Side-chain replacements in a minibinder against a Ref family nuclease

The target was a Ref family recombination enhancement nuclease from Paraburkholderia.

Target sequence: MSKPMTAAEKRYVDSCVRAGCVLCRYLRLGETPCLWHHQRTGQGKMRAKHTHGCGLCDLHHQFSGVGVHDMGRPQFFELYGISEVGLINLTRREFAHLLPAGDRDPIELPDWIGDEDTLEAAS

Starting binder sequence: MSEEERRRRRRERYRRRKRERVKSRLVKHLLAMLLTPGRGREDQVREYLERLKSFSDKYFGEDFVDEVIKELEEALKKLKSQ

Backbone model:
Amino acid sequence: MSKPMTAAEKRYVDSCVRAGCVLCRYLRLGETPCLWHHQRTGQGKMRAKHTHGCGLCDLHHQFSGVGVHDMGRPQFFELYGISEVGLINLTRREFAHLLPAGDRDPIELPDWIGDEDTLEAAS
Amino acid sequence: MSEEERRRRRRERYRRRKRERVKSRLVKHLLAMLLTPGRGREDQVREYLERLKSFSDKYFGEDFVDEVIKELEEALKKLKSQ
């Protein structure tokens, strides 16, 4: 059974969404309306915390050919110069003040980002 | 017409529609950015499009970014002539 968001988690998520698409900001494309994108875990039934996400506009979210759900993880990183996890960490840094206590550490980047030899080793 | 040929034609239509939808969304986003007051808007848009151009044959096919640029220029001219 999924847990509902706490008040602190809801404030964080709402503030991030109100700020717009984090990828558009990173690319200096201005303020773009967005929805909350929850990190894809890629693993079984384990769920990411409610704060493991970022705001993404329709173009960068899905069903566009260039969104986070439309591309493989290495291809997305190659195209934009930042990964899904990188965007989530950028968001967590921008809104660190609003993150719940005990939920302020950055999420570890995938091994393949820090080493060019691992960029092709997506599983 | 064979079933294989029907499937190929459906896939081609899907890819064409997807390409046009991405182009339309991209033109809309970049046009809104270009119309917003501020420094460096054209340079920012150019840099974004140059990123896409380096991978365009992987995702959207040849000439995609050129088509986006053309549509952006046409839209800007139309708006500024009002």

Every structure and outcome here reflects a computational prediction of the interface, not a laboratory measurement.

The first mutant of the binder, Leu30Phe/Arg51Pro/Lys58Arg, decreased predicted affinity. In the parent, the best design so far, Arg51 on helix 2 lay against target Leu27 and hydrogen-bonded to the backbone of target Tyr80. Binder Lys58 formed a salt bridge with target Glu78, while Leu30 had no stable partner. The mutant could not be placed reliably. Proline may have both removed the hydrogen bond and distorted the helix, though it was not tested alone.

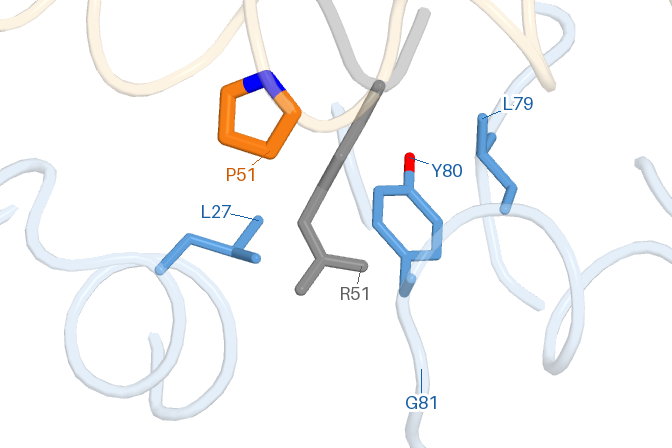
Arg51Pro near target Leu27 and Tyr80, with the old side chain gray, the new one orange and target residues blue. The close-ups each come from a single predicted structure, whose polar contacts are dashed; the discussion ignores those that don't recur across predictions.

Phe55Gln/Phe60Glu was expected to reduce affinity. Both phenylalanines sat on helix 2, where Phe55 rested on target Glu78 and Leu79 and Phe60 grazed target Val66. No clear binding mode emerged, perhaps because polar side chains covered this partly hydrophobic surface poorly.

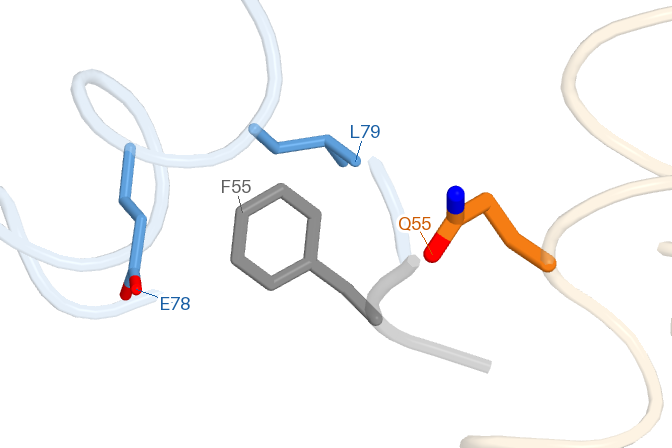
Phe55Gln overlaid on the parent's pose, beside target Glu78 and Leu79.

With Val22Thr/Tyr48Leu/Phe55His, predicted affinity decreased. Val22 on helix 1 had touched target Ser64 and Gly65, and Tyr48 on helix 2 had met target Leu27 and Leu29 while hydrogen-bonding to His60. Leucine cannot make that bond, and histidine offers target Leu79 a more polar ring. Either could have mattered, but the mutant's placement was uncertain.

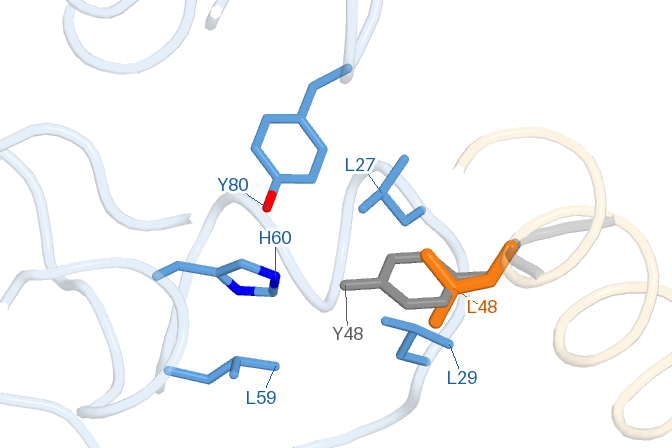
Tyr48Leu overlaid on the parent's pose, near target Leu27, Leu29 and His60.

Arg25Glu/Leu52Glu/Tyr59Trp also lowered predicted affinity. Arg25 on helix 1 had donated a hydrogen bond to the backbone of target Phe63, a role glutamate cannot fill. On helix 2, Leu52 had contacted target Leu79, and Tyr59 target Met71 and Gln75. The new contacts were unresolved, though a charge beside Leu79 was plausibly another cost.

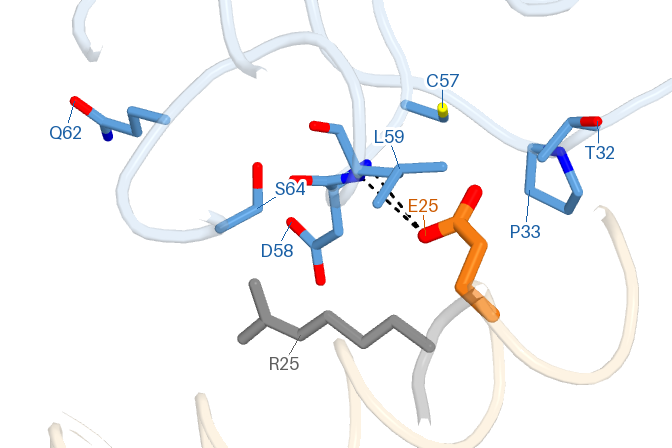
Arg25Glu with target Asp58, Leu59, Gln62 and Ser64.

The pair Tyr48Leu/Phe55Met was expected to reduce affinity. It removed the binder's rings from target Leu27 and Leu29 at one site and Glu78 and Leu79 at the other, leaving no dependable pose. Both new side chains were nonpolar, suggesting that hydrophobicity alone was insufficient at one or both positions.

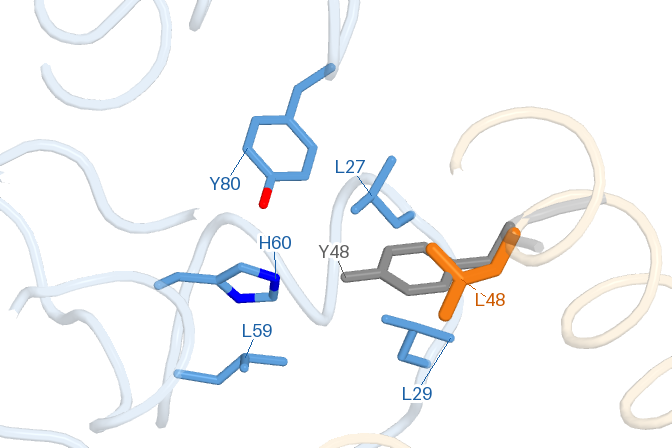
Tyr48Leu superimposed on the parent's pose, among target Leu27, Leu29, His60 and Tyr80.

For Gln44Pro/Glu62Pro, predicted affinity increased, and this mutant became the parent. Gln44 on helix 2 had touched target Arg28, and Pro44 reached Leu29 as well. Binder Glu47 gained a salt bridge to target Arg28, and Phe55 added contact with target Met71. Loop position 62 had no stable partner before or after. Proline restricts the backbone, so either replacement may have helped set the binder's shape.

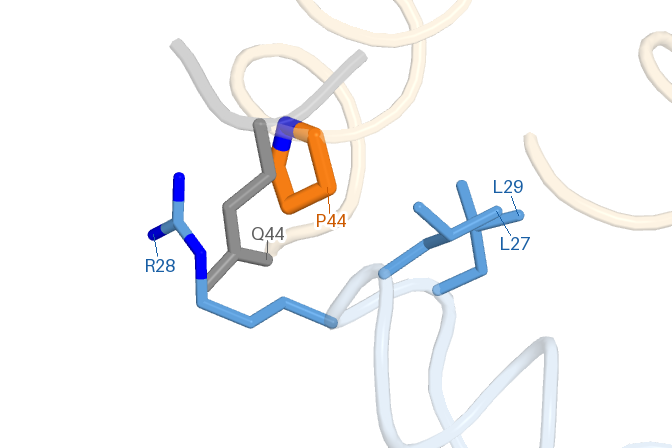
Gln44Pro beside target Leu27, Arg28 and Leu29.

Arg25Leu/Phe55Arg/Tyr59Arg brought a large decrease in predicted affinity. In the parent, Phe55 covered target Met71, Gln75, Glu78 and Leu79, Tyr59 hydrogen-bonded to target Glu78, and Arg25 held the backbone of target Phe63. The mutant found no convincing position. Despite the nearby glutamate, two arginines were probably poor substitutes for aromatic packing.

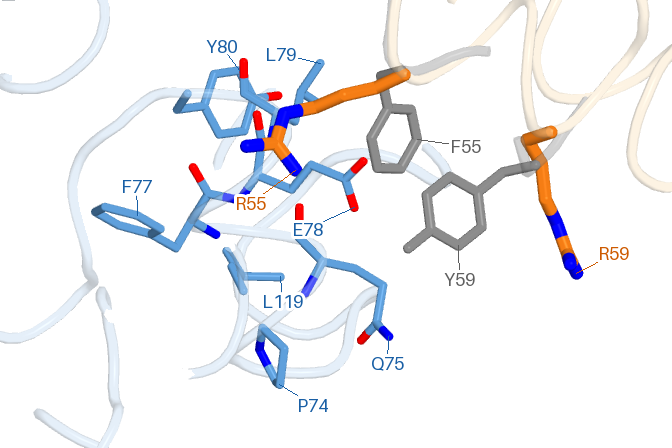
Phe55Arg/Tyr59Arg overlaid on the parent's pose, near target Gln75, Glu78 and Leu79.

Met33Ile/Arg41Lys/Phe55Tyr was expected to enhance affinity and was carried forward. On helix 1, Ile33 kept methionine's contact with target Leu29 and added Thr32. In the loop, Lys41 leaned on target Leu29, whereas arginine had bonded to its backbone and touched Gly30. Tyr55 retained target Met71 and Leu79 and traded Gln75 and Glu78 for Val66. Binder Arg25 gained hydrogen bonds to the target backbone at Asp58 and Gln62, although Tyr48 lost one to target Tyr80. Better nonpolar packing may explain the gain, but no single replacement could be credited.

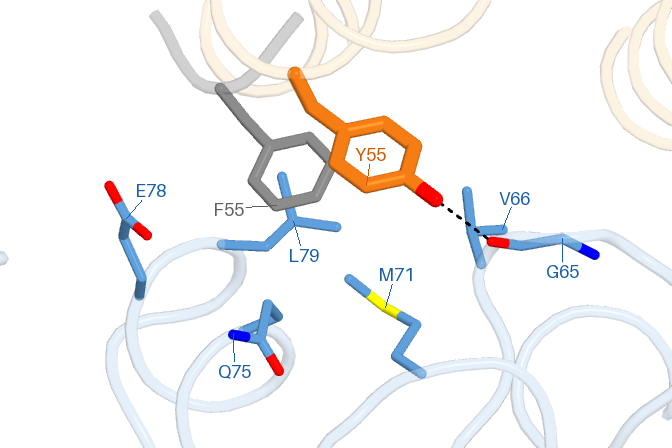
Phe55Tyr with target Gly65, Val66, Met71 and Leu79.

Under Lys41Arg/Arg51Glu/Tyr55Phe, predicted affinity decreased sharply. No reliable complex emerged, yet two of the replacements merely restored residues that earlier parents had carried. Suspicion therefore fell on Glu51. Arginine there had hydrogen-bonded to the backbone of target Leu79 and Tyr80, whose carbonyl oxygens would suit a donor better than a carboxylate.

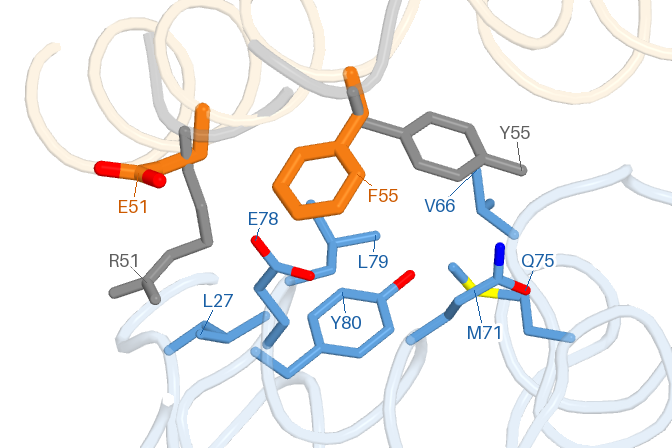
Arg51Glu/Tyr55Phe near target Val66, Met71, Leu79 and Tyr80.

Val22Thr/Pro44Trp was expected to reduce affinity greatly. Binder Val22 had rested on target Ser64, and Pro44 on target Arg28. Threonine is close to valine in size, so the bulky tryptophan seemed the likelier disruption, but the mutant's pose was too uncertain to confirm this.

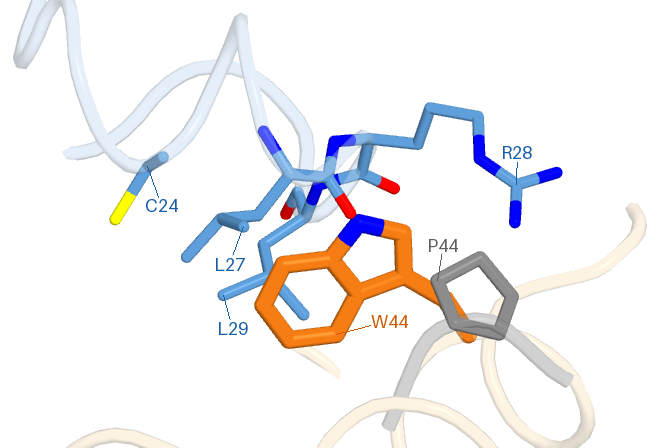
Pro44Trp overlaid on the parent's pose, beside target Leu27, Arg28 and Leu29.

Val22Ala/Leu26Val increased predicted affinity and gave the next parent. Both helix 1 side chains shrank and their contacts lightened: Ala22 only brushed target Ser64, and Val26 skimmed target Leu59 and Val66, where leucine had pressed on Leu59. Binder Tyr48 regained its hydrogen bond to target Tyr80, Arg51 shifted its packing from target Leu79 to Leu27, and Arg25 lost its bond to target Gln62 and its packing against Phe63. The helices may have settled more comfortably, but the contacts did not clearly explain the gain.

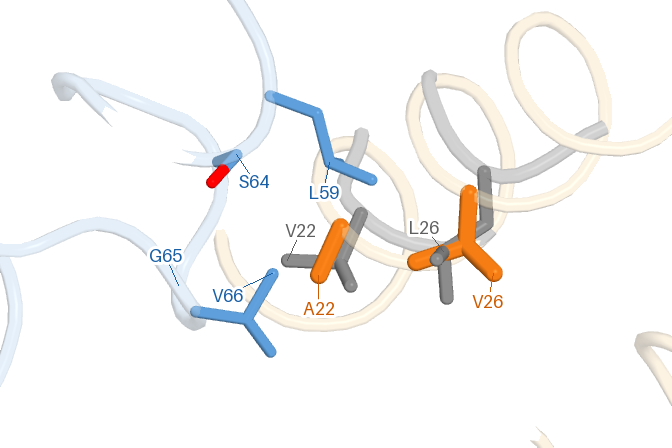
Val22Ala/Leu26Val facing target Leu59, Ser64, Gly65 and Val66.

After Val26Lys/Pro44Tyr/Leu52Tyr, predicted affinity fell steeply. Binder Val26 and Leu52 had both lain lightly against target Val66, also grazing Leu59 and Leu79 respectively, while Pro44 met target Arg28. All three side chains grew, and the binder could no longer be positioned with confidence. Crowding, or a charge among nonpolar neighbors, could have been responsible.

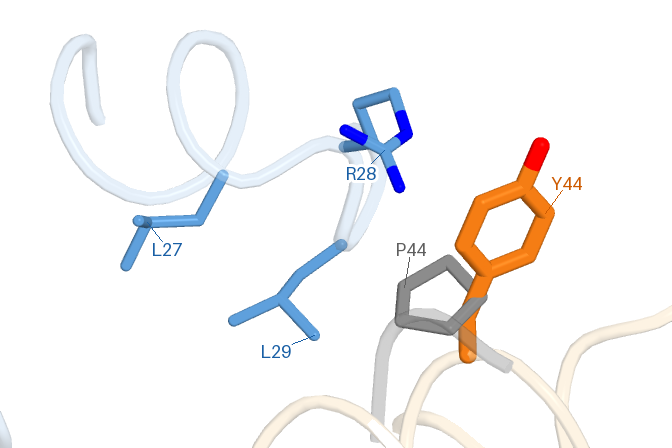
Pro44Tyr superimposed on the parent's pose, near target Leu27, Arg28 and Leu29.

Arg51Glu/Tyr59Leu/Phe60Leu was expected to reduce affinity substantially. Glu51 lost arginine's contact with target Leu27 and its hydrogen bonds to the backbone of Leu79 and Tyr80, keeping only a glancing touch on Leu79. Binder position 59 moved from target Gln75 to Gly65, and position 60 from Gly65 to the edge of Ser64. Helix 1 gained some packing, but Pro44 left target Arg28 and Arg25 lost its bond to target Asp58. This again suggested a need for Arg51, although the lost rings may have contributed.

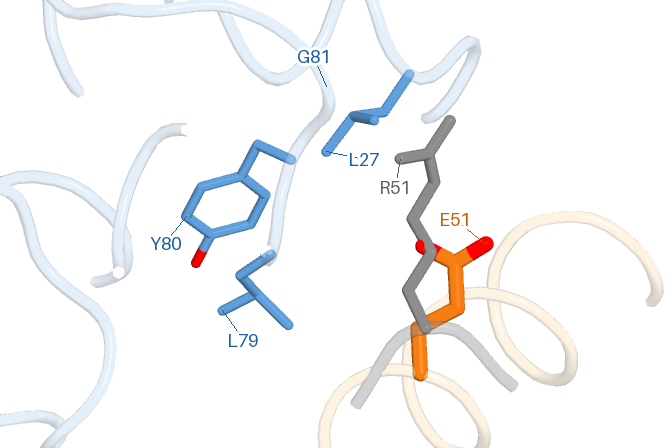
Arg51Glu with target Leu27, Leu79, Tyr80 and Gly81.

Ala22His/Arg25Tyr produced a large drop in predicted affinity. Both parent residues had sat by target Ser64, with Arg25 bonded to the target backbone at Asp58 and Phe63. The mutant had no well-defined placement, possibly because two rigid rings fitted poorly against this target loop.

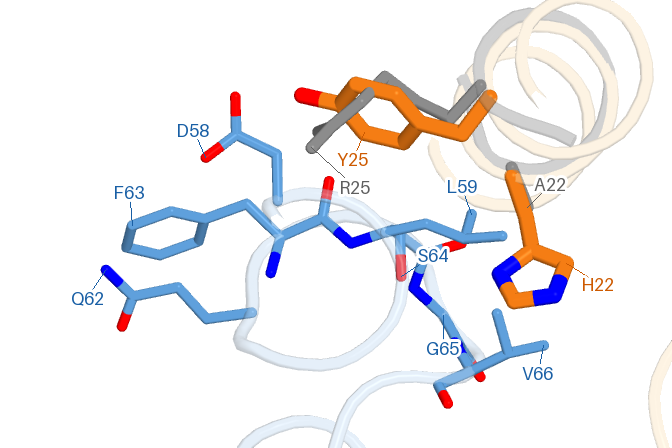
Ala22His/Arg25Tyr overlaid on the parent's pose, near target Asp58, Phe63 and Ser64.

Arg25Met/Lys28Glu/Arg39Pro was expected to enhance affinity, and all three replacements were kept. Met25 gave up arginine's hydrogen bonds and lay along target Asp58, Leu59 and Ser64, while binder Tyr55 picked up contact with target Val66. Flexible nonpolar packing may have compensated for the lost bonds. Position 28 on helix 1 and position 39 in the loop had no lasting target contact before or after, but could have acted through charge or backbone stiffness.

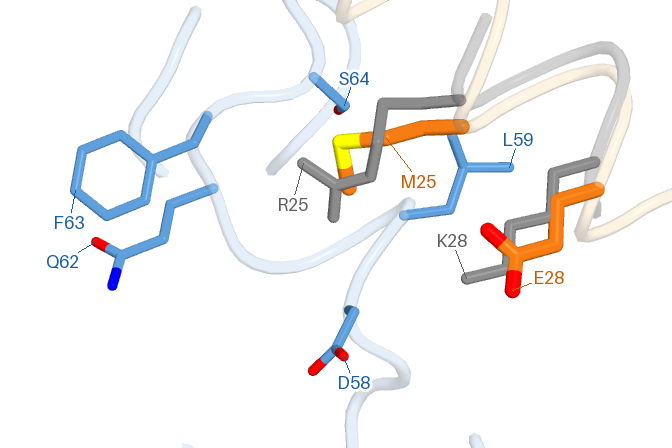
Arg25Met/Lys28Glu with target Asp58, Leu59 and Ser64.

Met25Lys/His29Phe left predicted affinity about unchanged, so the parent was retained. Of methionine's partners, Lys25 kept only target Ser64. On helix 1, Phe29 preserved histidine's contacts with target Cys24, Cys57 and Leu59, lost Thr32, and added Leu29 and His60. Binder Lys58 gained a salt bridge to target Glu78, while Arg21, Ile33 and Tyr55 lost interactions with target Phe63, Thr32 and Gly65, respectively. The gains and losses may have canceled.

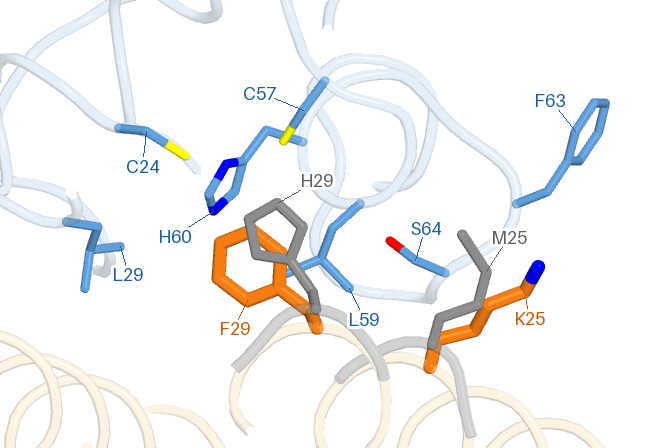
Met25Lys/His29Phe among target Cys24, Leu29, Cys57, Leu59, His60 and Ser64.

The best design overall carried Val22Ala/Arg25Met/Leu26Val/Lys28Glu/Met33Ile/Arg39Pro/Arg41Lys/Gln44Pro/Phe55Tyr/Glu62Pro. Its interface was modelled with confidence, and its predicted affinity was far above that of the starting binder.

Final binder sequence: MSEEERRRRRRERYRRRKRERAKSMVVEHLLAILLTPGPGKEDPVREYLERLKSYSDKYFGPDFVDEVIKELEEALKKLKSQ

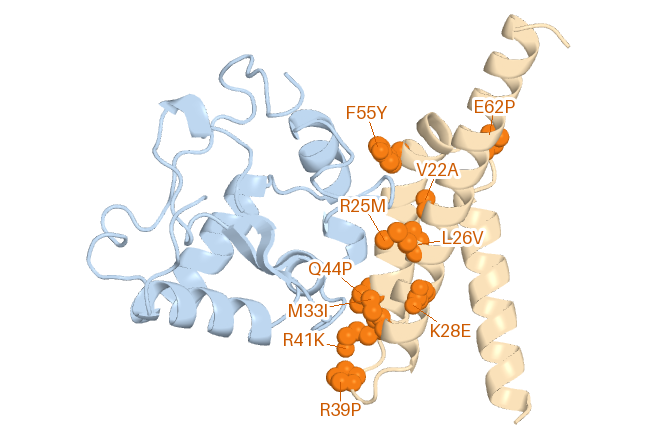
The final complex, with the target pale blue, the binder pale orange and side chains that differ from the start as orange spheres.

On binder helix 2, the predictions favored aromatic side chains and hydrogen-bond donors. Tyr48 covered target Leu27 and Leu29 and bonded to His60 and Tyr80. Arg51 held the target backbone at Leu79 and Tyr80. Tyr55 covered target Val66, Met71 and Leu79 while bonding to the backbone of Gly65, and Tyr59 bonded to target Gln75. A compact Pro44 and an acidic Glu47 suited target Arg28, with Lys41 from the binder's loop resting on target Leu29.

On helix 1, they favored small side chains at 22 and 26, a flexible one such as methionine at 25, a ring at 29 against target Cys24, Cys57 and Leu59, and a nonpolar residue at 33 against target Leu29. Arg21 supplied a hydrogen bond to the backbone of target Phe63.

The predictions argued against glutamate or proline at binder position 51, leucine at 48, giving up phenylalanine or tyrosine at 55, and large rings at 22 or 44. Because every mutant combined several replacements, these preferences remained inferences, best supported where the same pattern recurred.